Reading the interface of a nanobody against FlbD

The target is FlbD, a bacterial flagellar protein. The site consists of one face of a helix and the edge of a neighbouring strand.

Target sequence: MIPLTRLNGSEVWVNALLIESVEASPDTVVTLSTGRKLVVRETVGEIADRVTDYYRSIGLVRGIRGHRREGGSRDE

Starting nanobody: QVKLEESGGGSVQAGGSLRLSCAASGHISNLAVLGWFRQVPGKEREGVARIFRLAGIIWYADSVRDRFTISQDNAKNTVYLQMNSLKLEDTAIYYCTLSRYVRGSSNPTPLVWGQGTQVTVSS

Structure prediction before any mutation:
């Protein structure tokens, strides 16, 4: 989950794995794989950083995981 | 080795549309950034559009915003550039590129370049 900020200042936590696309138009629009759209204050670059940080924190740099695998991992 | 192959270039009248395709062969990381650069004769290559495969995060050059659309089909390892409302100044060689995402870098140097496809816009 990553935190994002709606235009009104309220916080929303988004499952980064469900993000399908992000683009500015002119505000940043996050489209989820469910079709839901969120308009947020963060820039596309800020979201790219947060998504990447999230994927690293859960180990997807080595591959997708809920746990290590043999070879531990992914990756590869 | 990743190899990029562009298609869809050609000639079109101003105001017209073209769709470029770039098929990638080989393994492509989820942290890859695919995109399009173009080169107008006498100028440096410039970024046109990029898409980060992770989460489909899209950047456009200001000159093409609202006219060009980048998209991806990850099942086919393909990215597309839909070019609408073409202008004479869009005439260039268009290159498909692959970069690695780098935190804090808005314009990473491509690691792989396609051979280029010519787009010519005439009045």
């Amino acid at each position: 989950m990553i935190p994002l900020t709606r235009l009104n200042g309220s916080e929303v936590w988004v499952n980064a794995l469900l993000i399908e696309s992000v683009e500015a138009s002119p505000d940043t629009v996050v489209t989820l794989s469910t079709g839901r759209k969120l308009v947020v204050r963060e820039t596309v670059g800020e979201i790219a950083d947060r998504v990447t940080d999230y994927y690293r924190s859960i180990g997807l740099v080595r591959g997708i995981r809920g746990h290590r695998r043999e070879g531990g991992s992914r990756d590869e | 080795q990743v190899k990029l192959e562009e298609s869809g270039g050609g000639s079109v009248q101003a105001g017209g549309s073209l769709r470029l395709s770039c098929a990638a062969s080989g393994h492509i990381s989820n942290l890859a950034v695919l995109g399009w650069f173009r080169q107008v004769p006498g100028k440096e290559r410039e970024g046109v559009a990029r898409i980060f495969r992770l989460a489909g995060i899209i950047w456009y050059a200001d000159s093409v915003r609202d006219r060009f659309t980048i998209s991806q089909d990850n099942a086919k390892n393909t990215v597309y550039l839909q070019m609408n409302s073409l202008k004479l100044e869009d005439t260039a060689i268009y290159y498909c590129t692959l970069s690695r995402y780098v935190r804090g870098s808005s314009n990473p140097t491509p690691l792989v370049w396609g051979q280029g496809t010519q787009v010519t816009v005439s009045s």

Residues are numbered sequentially along each chain, without antibody numbering conventions, and swapped residues always belong to the binder. Initially, its CDR2 loop pairs with the strand and packs against the helix, while CDR3 meets the helix near the target's Asp49 and Asp53. All structures and binding effects here are computed predictions, not laboratory measurements.

1. Problem: Gly56 in CDR2 makes a backbone hydrogen bond with the target's Val22. Is the Gly56 to Ile variant predicted to be a stronger binder? Solution: No, it is a weaker one, with no dependable pose. A branched side chain probably crowds the strand pairing or resists a backbone shape that glycine allows. The starting design stays.

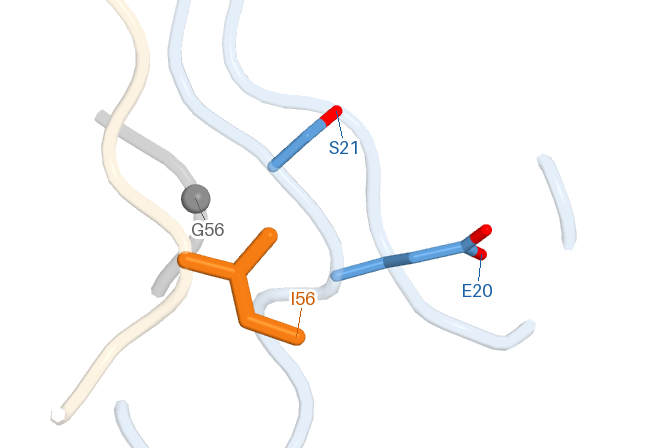
Gly56 to Ile near the target's Glu20 and Ser21, with the old residue in gray, the new in orange and the target's residues in blue. Dashes in these pictures mark polar contacts in a single prediction; a bond that most other predictions lack is treated as absent in the text.

2. Problem: Gly104 in CDR3 grazes the target's Asp49. Could you tell me whether Gly104 to Asp improves predicted affinity? Solution: No, affinity is steady. The new carboxylate lies near that of the target's Asp49, but solvent may soften the repulsion. The swap is not kept.

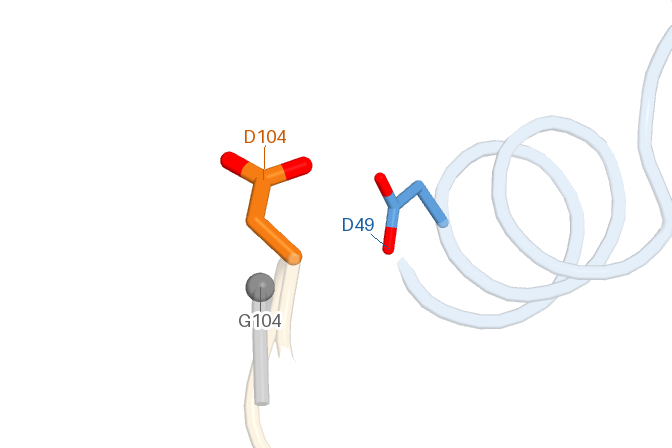
Gly104 to Asp beside the target's Asp49.

3. Problem: In CDR2, Leu54 packs against the target's Val51 and Tyr55, and Ile57 against its Val22, Val44, Ile47 and Ala48. Would the binder be expected to bind better or worse after Leu54 to Lys and Ile57 to Ala? Solution: Far worse, and its placement becomes uncertain. Lysine brings charge to a greasy surface and alanine leaves a hollow underfilled; either could be responsible. Both are discarded.

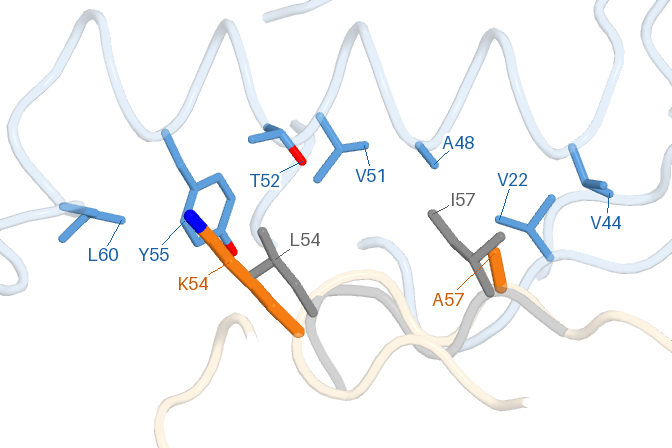
Leu54 to Lys and Ile57 to Ala, overlaid on the earlier pose, near the target's Val22, Val44, Val51 and Tyr55.

4. Problem: Leu54 covers the target's Val51 and Tyr55. In CDR3, Tyr101 rests on the target's Ala48 and Thr52 and hydrogen-bonds to its Asp49, while Arg103 forms a salt bridge with its Asp53, close to its like-charged Arg56. Do Leu54 to Ser, Tyr101 to Asn and Arg103 to Tyr make a stronger predicted binder? Solution: No, a far weaker one, with no reliable docking. Two packing side chains shrink and the bridging charge disappears, so the blame cannot be divided. None is kept.

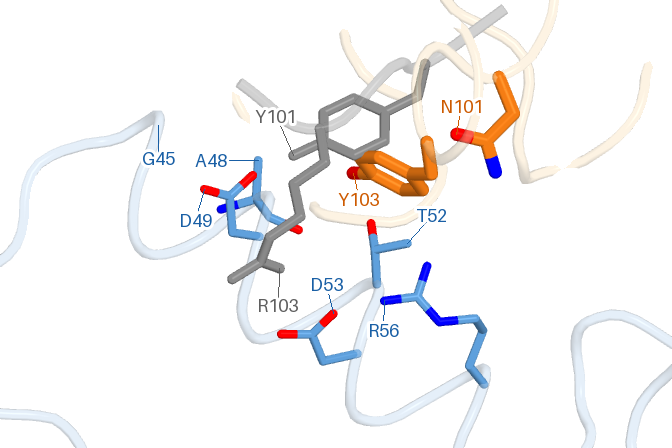
Tyr101 to Asn and Arg103 to Tyr, overlaid on the earlier pose, near the target's Ala48, Asp49, Asp53 and Arg56.

5. Problem: Return to Gly56, whose backbone pairs with the target's Val22. Can you tell me whether Gly56 to Arg improves computed affinity? Solution: No, affinity drops, and no clear pose emerges. A flexible, charged side chain fares poorly where a greasy one did, suggesting a limit on space or backbone shape. Glycine stays.

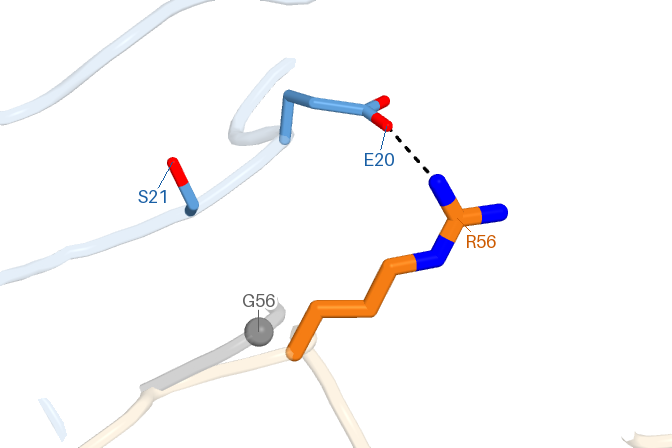
Gly56 to Arg near the target's Glu20 and Ser21.

6. Problem: Phe52 in CDR2 lies against the target's Ala48. Would predicted binding be better or worse after Phe52 to Ile? Solution: Worse, apparently, and the complex is poorly defined. Isoleucine is still hydrophobic, but branching next to the backbone may fit badly here. The swap is dropped.

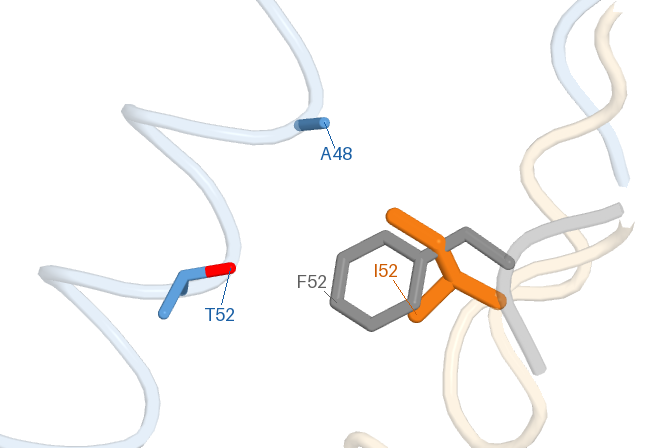
Phe52 to Ile near the target's Ala48 and Thr52.

7. Problem: Phe52 touches the target's Ala48, Gly56 bonds to its Val22, and Arg103 bridges to its Asp53. Is the variant with Phe52 to Pro, Gly56 to Tyr and Arg103 to Lys modelled as a stronger binder? Solution: No, it is far weaker and finds no settled position. Lysine preserves the charge, so proline's rigidity and tyrosine's bulk are likelier culprits, though neither is isolated. All are set aside.

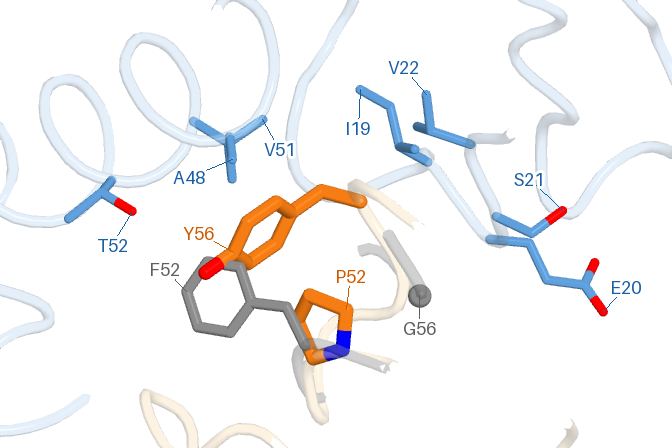
Phe52 to Pro and Gly56 to Tyr, overlaid on the earlier pose, near the target's Ser21, Val22 and Ala48.

8. Problem: Ala55 in CDR2 touches the target's Ile19 and Val51 and makes a backbone hydrogen bond with its Ser21; Ile57 sits between strand and helix. Could you say whether Ala55 to Gly with Ile57 to Thr improves predicted affinity? Solution: No, affinity drops sharply, leaving the pose unresolved. Threonine plausibly puts a hydroxyl where hydrocarbon fits best, but glycine's share is unknown. The pair is not retained.

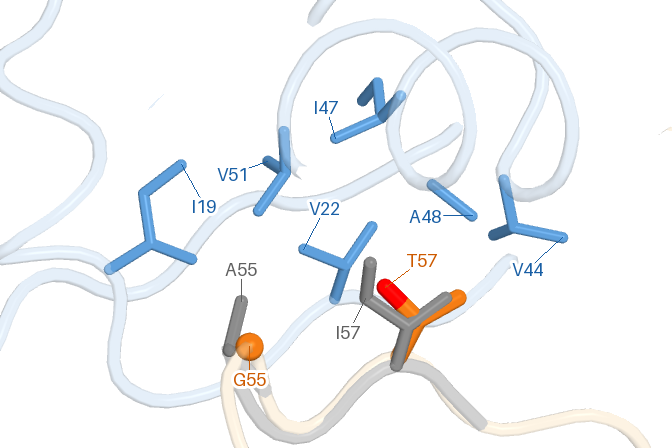
Ala55 to Gly and Ile57 to Thr, overlaid on the earlier pose, near the target's Ile19, Val22, Ile47 and Val51.

9. Problem: Phe52, Leu54 and Ile57 together cover the target's Ala48, Val51, Tyr55 and nearby hydrophobic residues. Should we expect better or worse binding after Phe52 to Leu, Leu54 to Trp and Ile57 to Phe? Solution: Worse, with no trustworthy placement. All three remain hydrophobic, so shape may be the trouble, perhaps through the two larger rings. The starting design stands.

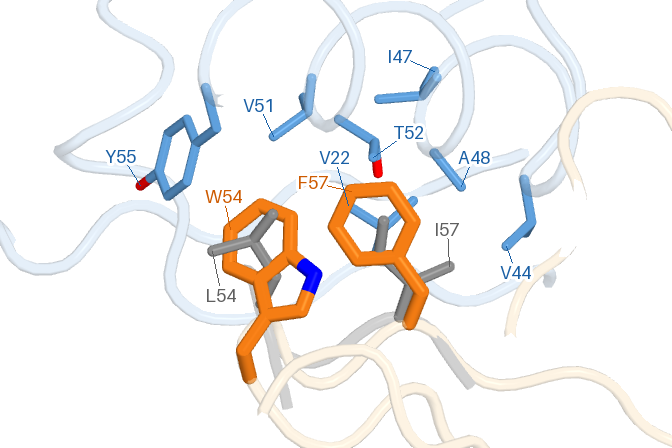
Leu54 to Trp and Ile57 to Phe near the target's Val22, Ile47, Val51 and Tyr55.

10. Problem: Leu31 in CDR1 brushes the target's Thr52, and Ala55 tucks against its Ile19 and Val51. Do Leu31 to His and Ala55 to Ile give a stronger predicted binder? Solution: No, a weaker one, whose docking is unclear. Isoleucine may crowd the turn beside the strand, although the more polar histidine could also contribute. Neither is kept.

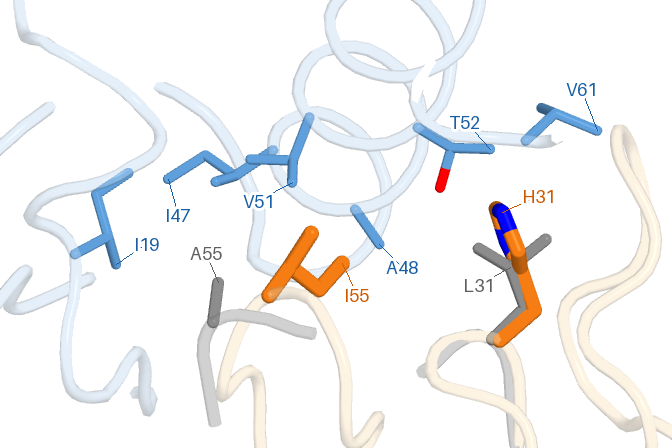
Leu31 to His and Ala55 to Ile, overlaid on the earlier pose, near the target's Ile19, Val51 and Thr52.

11. Problem: Ile28 in CDR1 and Ser105 and Thr109 in CDR3 have no lasting contact with the target. Can you tell me whether Ile28 to Leu, Ser105 to Arg and Thr109 to Glu improve computed affinity? Solution: Yes, affinity improves. The new residues make no lasting contact either, and Tyr101 loses its hydrogen bond to the backbone of the target's Asp49. The contacts do not explain the gain; an effect on loop shape is one guess. All three carry forward in the best design so far.

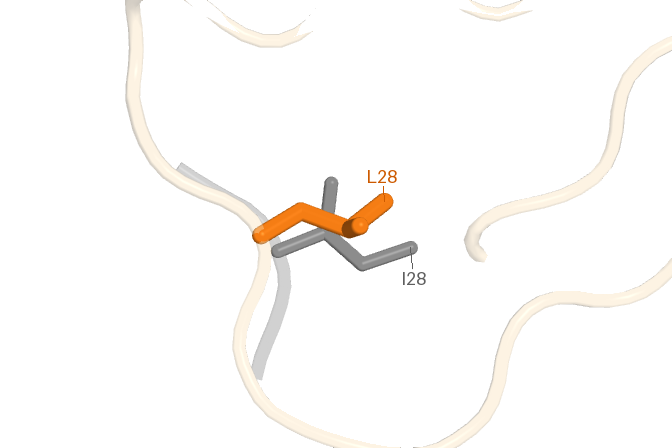
Ile28 to Leu, with no target residue near enough to be drawn.

12. Problem: Phe52 rests on the target's Ala48, and Ala55 on its Ile19 and Val51. Would modelled binding be better or worse after Phe52 to Asn and Ala55 to Gly? Solution: Far worse than for the best design so far, and no convincing pose appears. A small polar amide probably replaces the ring's packing poorly, though the swaps are not separated here. Both are dropped.

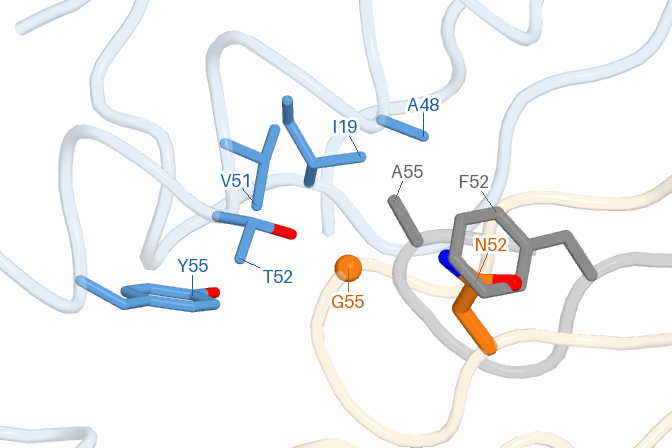
Phe52 to Asn and Ala55 to Gly near the target's Ile19, Ala48 and Val51.

13. Problem: Ile58 in CDR2 makes a backbone hydrogen bond with the target's Val22 and now leans on its Glu23. Is the Ile58 to Lys variant predicted to be a stronger binder? Solution: Yes, stronger. Lysine keeps both contacts. Its positive charge plausibly suits the neighbouring glutamate, although no salt bridge appears in the model. Lys58 joins the best design so far.

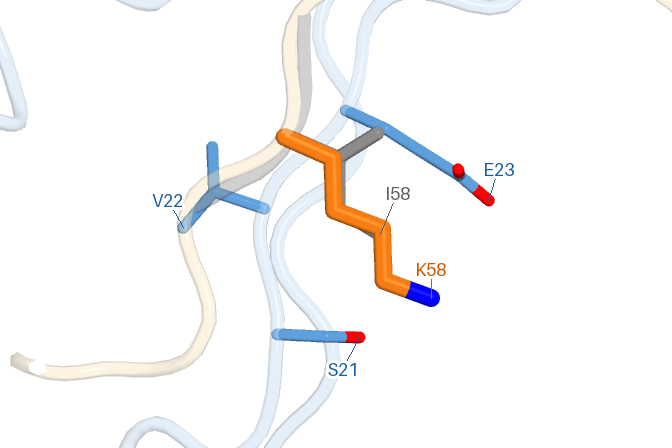
Ile58 to Lys beside the target's Ser21, Val22 and Glu23.

14. Problem: In the current model, Tyr101 packs against the target's Ala48 and Asp49, hydrogen-bonding to the latter's side chain and, once again, its backbone. Could you tell me whether Tyr101 to Trp improves predicted affinity? Solution: No, affinity drops. Tryptophan touches the target's Gly45 and Ala48 and still bonds to Asp49, but loses the packing and backbone bond there. The larger ring probably sits less snugly on the helix. Tyrosine stays.

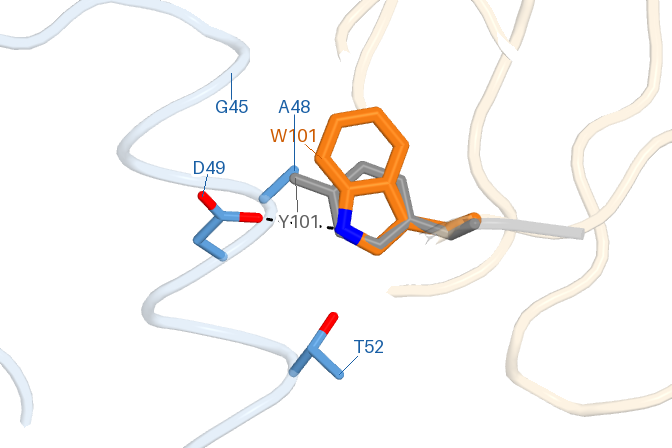
Tyr101 to Trp near the target's Gly45, Ala48, Asp49 and Thr52.

15. Problem: Phe52 still touches the target's Ala48, and Ala55 its Ile19, Ser21 and Val51. Would you expect better or worse binding after Phe52 to Leu and Ala55 to Gly? Solution: Better, by prediction. Leu52 only skims the target's Ala48 and Thr52, while Gly55 gives up its packing but keeps the backbone bond to Ser21. Elsewhere, the binder's Asn30 gains contact with the target's Tyr55, and its Leu31 and Leu54 with the target's Thr52. Trimming both side chains may let the loops settle closer. Each swap appeared earlier in losing combinations, so context matters, and neither earns sole credit. Both enter the best design so far.

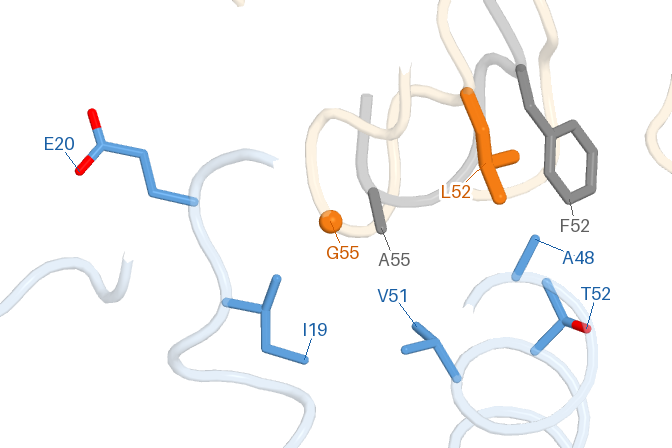
Phe52 to Leu and Ala55 to Gly near the target's Ile19, Ala48, Val51 and Thr52.

16. Problem: Ser29 in CDR1 grazes the target's Glu76, Gly56 pairs with its Val22, and Ile57 fills the hollow that now includes its Val51. Do Ser29 to Gly, Gly56 to Arg and Ile57 to Pro make a stronger computed binder? Solution: No, a far weaker one, without a credible pose. Arg56 was already unfavourable alone, and proline probably distorts the paired backbone while filling less space. None is kept.

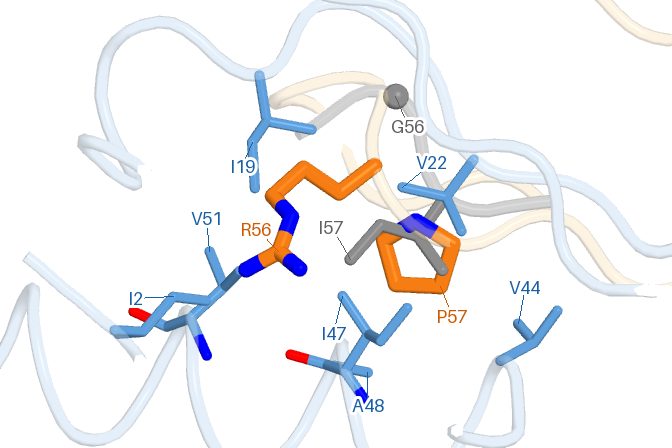
Gly56 to Arg and Ile57 to Pro, overlaid on the earlier pose, near the target's Val22, Val44, Ile47 and Val51.

17. Problem: Gly55 and Gly56 make backbone bonds with the target's Ser21 and Val22, respectively. Can you say whether Gly55 to Asn with Gly56 to Ala improves predicted affinity? Solution: No, affinity falls steeply, and the binder's position is left in doubt. The turn may lack room even for small side chains, though either swap could dominate. Both glycines stay.

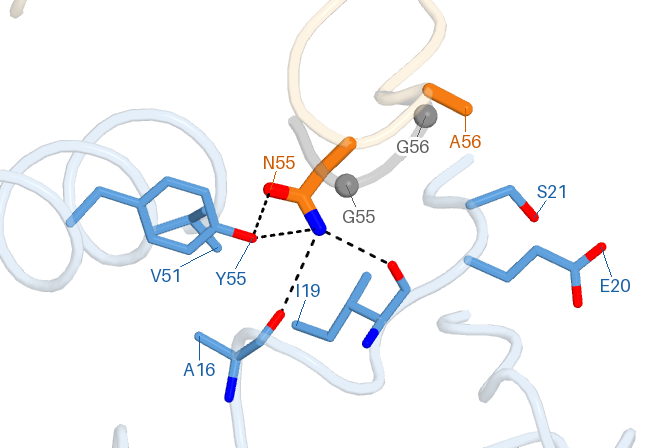
Gly55 to Asn and Gly56 to Ala near the target's Ile19, Glu20, Ser21 and Val51.

18. Problem: Tyr101 now lies on the target's Ala48 and Thr52 and hydrogen-bonds to its Asp49. Would predicted binding be better or worse after Tyr101 to Arg? Solution: Far worse, with no well-defined complex. Arginine could in principle pair with the aspartate, but a flexible chain probably cannot replace a ring that both packs and positions a hydrogen bond. The swap is discarded.

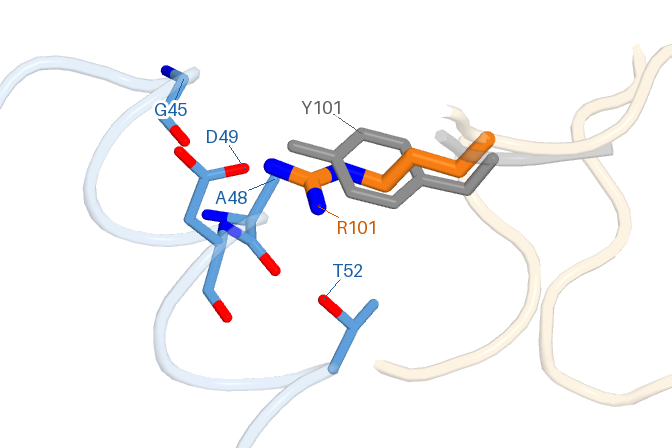
Tyr101 to Arg, overlaid on the earlier pose, near the target's Ala48, Asp49 and Thr52.

The best design overall comes from trial 15 and carries Ile28 to Leu, Phe52 to Leu, Ala55 to Gly, Ile58 to Lys, Ser105 to Arg and Thr109 to Glu. It is predicted to bind far better than the starting design, with moderate confidence in the modelled interface.

Final sequence: QVKLEESGGGSVQAGGSLRLSCAASGHLSNLAVLGWFRQVPGKEREGVARILRLGGIKWYADSVRDRFTISQDNAKNTVYLQMNSLKLEDTAIYYCTLSRYVRGRSNPEPLVWGQGTQVTVSS

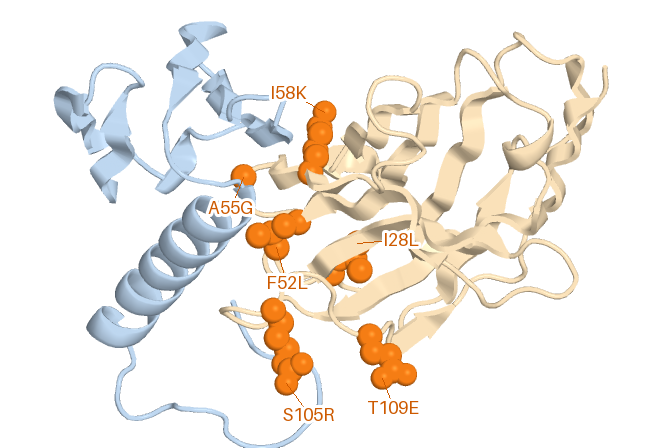
The whole final complex, with the target in pale blue, the binder in pale orange and side chains that differ from the start as orange spheres.

What does this target want from a binder? Along the strand, the predictions favor backbone pairing with the target's Ser21 and Val22: glycine at binder position 56, glycine at 55 when accompanied by Leu52, and lysine at 58 beside the target's Glu23.

Toward the helix, they favor moderately sized aliphatic side chains. The binder's Ile57 fills the hollow formed by the target's Val22, Val44, Ile47, Ala48 and Val51, while Leu54 and Leu31 cover its Thr52 and Tyr55. The binder's Trp59, never varied, adds packing on the target's Val44 and Ala48. In CDR3, the favored design keeps Tyr101 bonded to the target's Asp49 and Arg103 bridged to its Asp53, though the arginine was never tested alone.

The predictions argue against adding a side chain at binder position 56, isoleucine at 52, and tryptophan or arginine at 101. Less directly, since those swaps came in groups, they also discourage polar, undersized or bulky aromatic replacements at 54 and 57.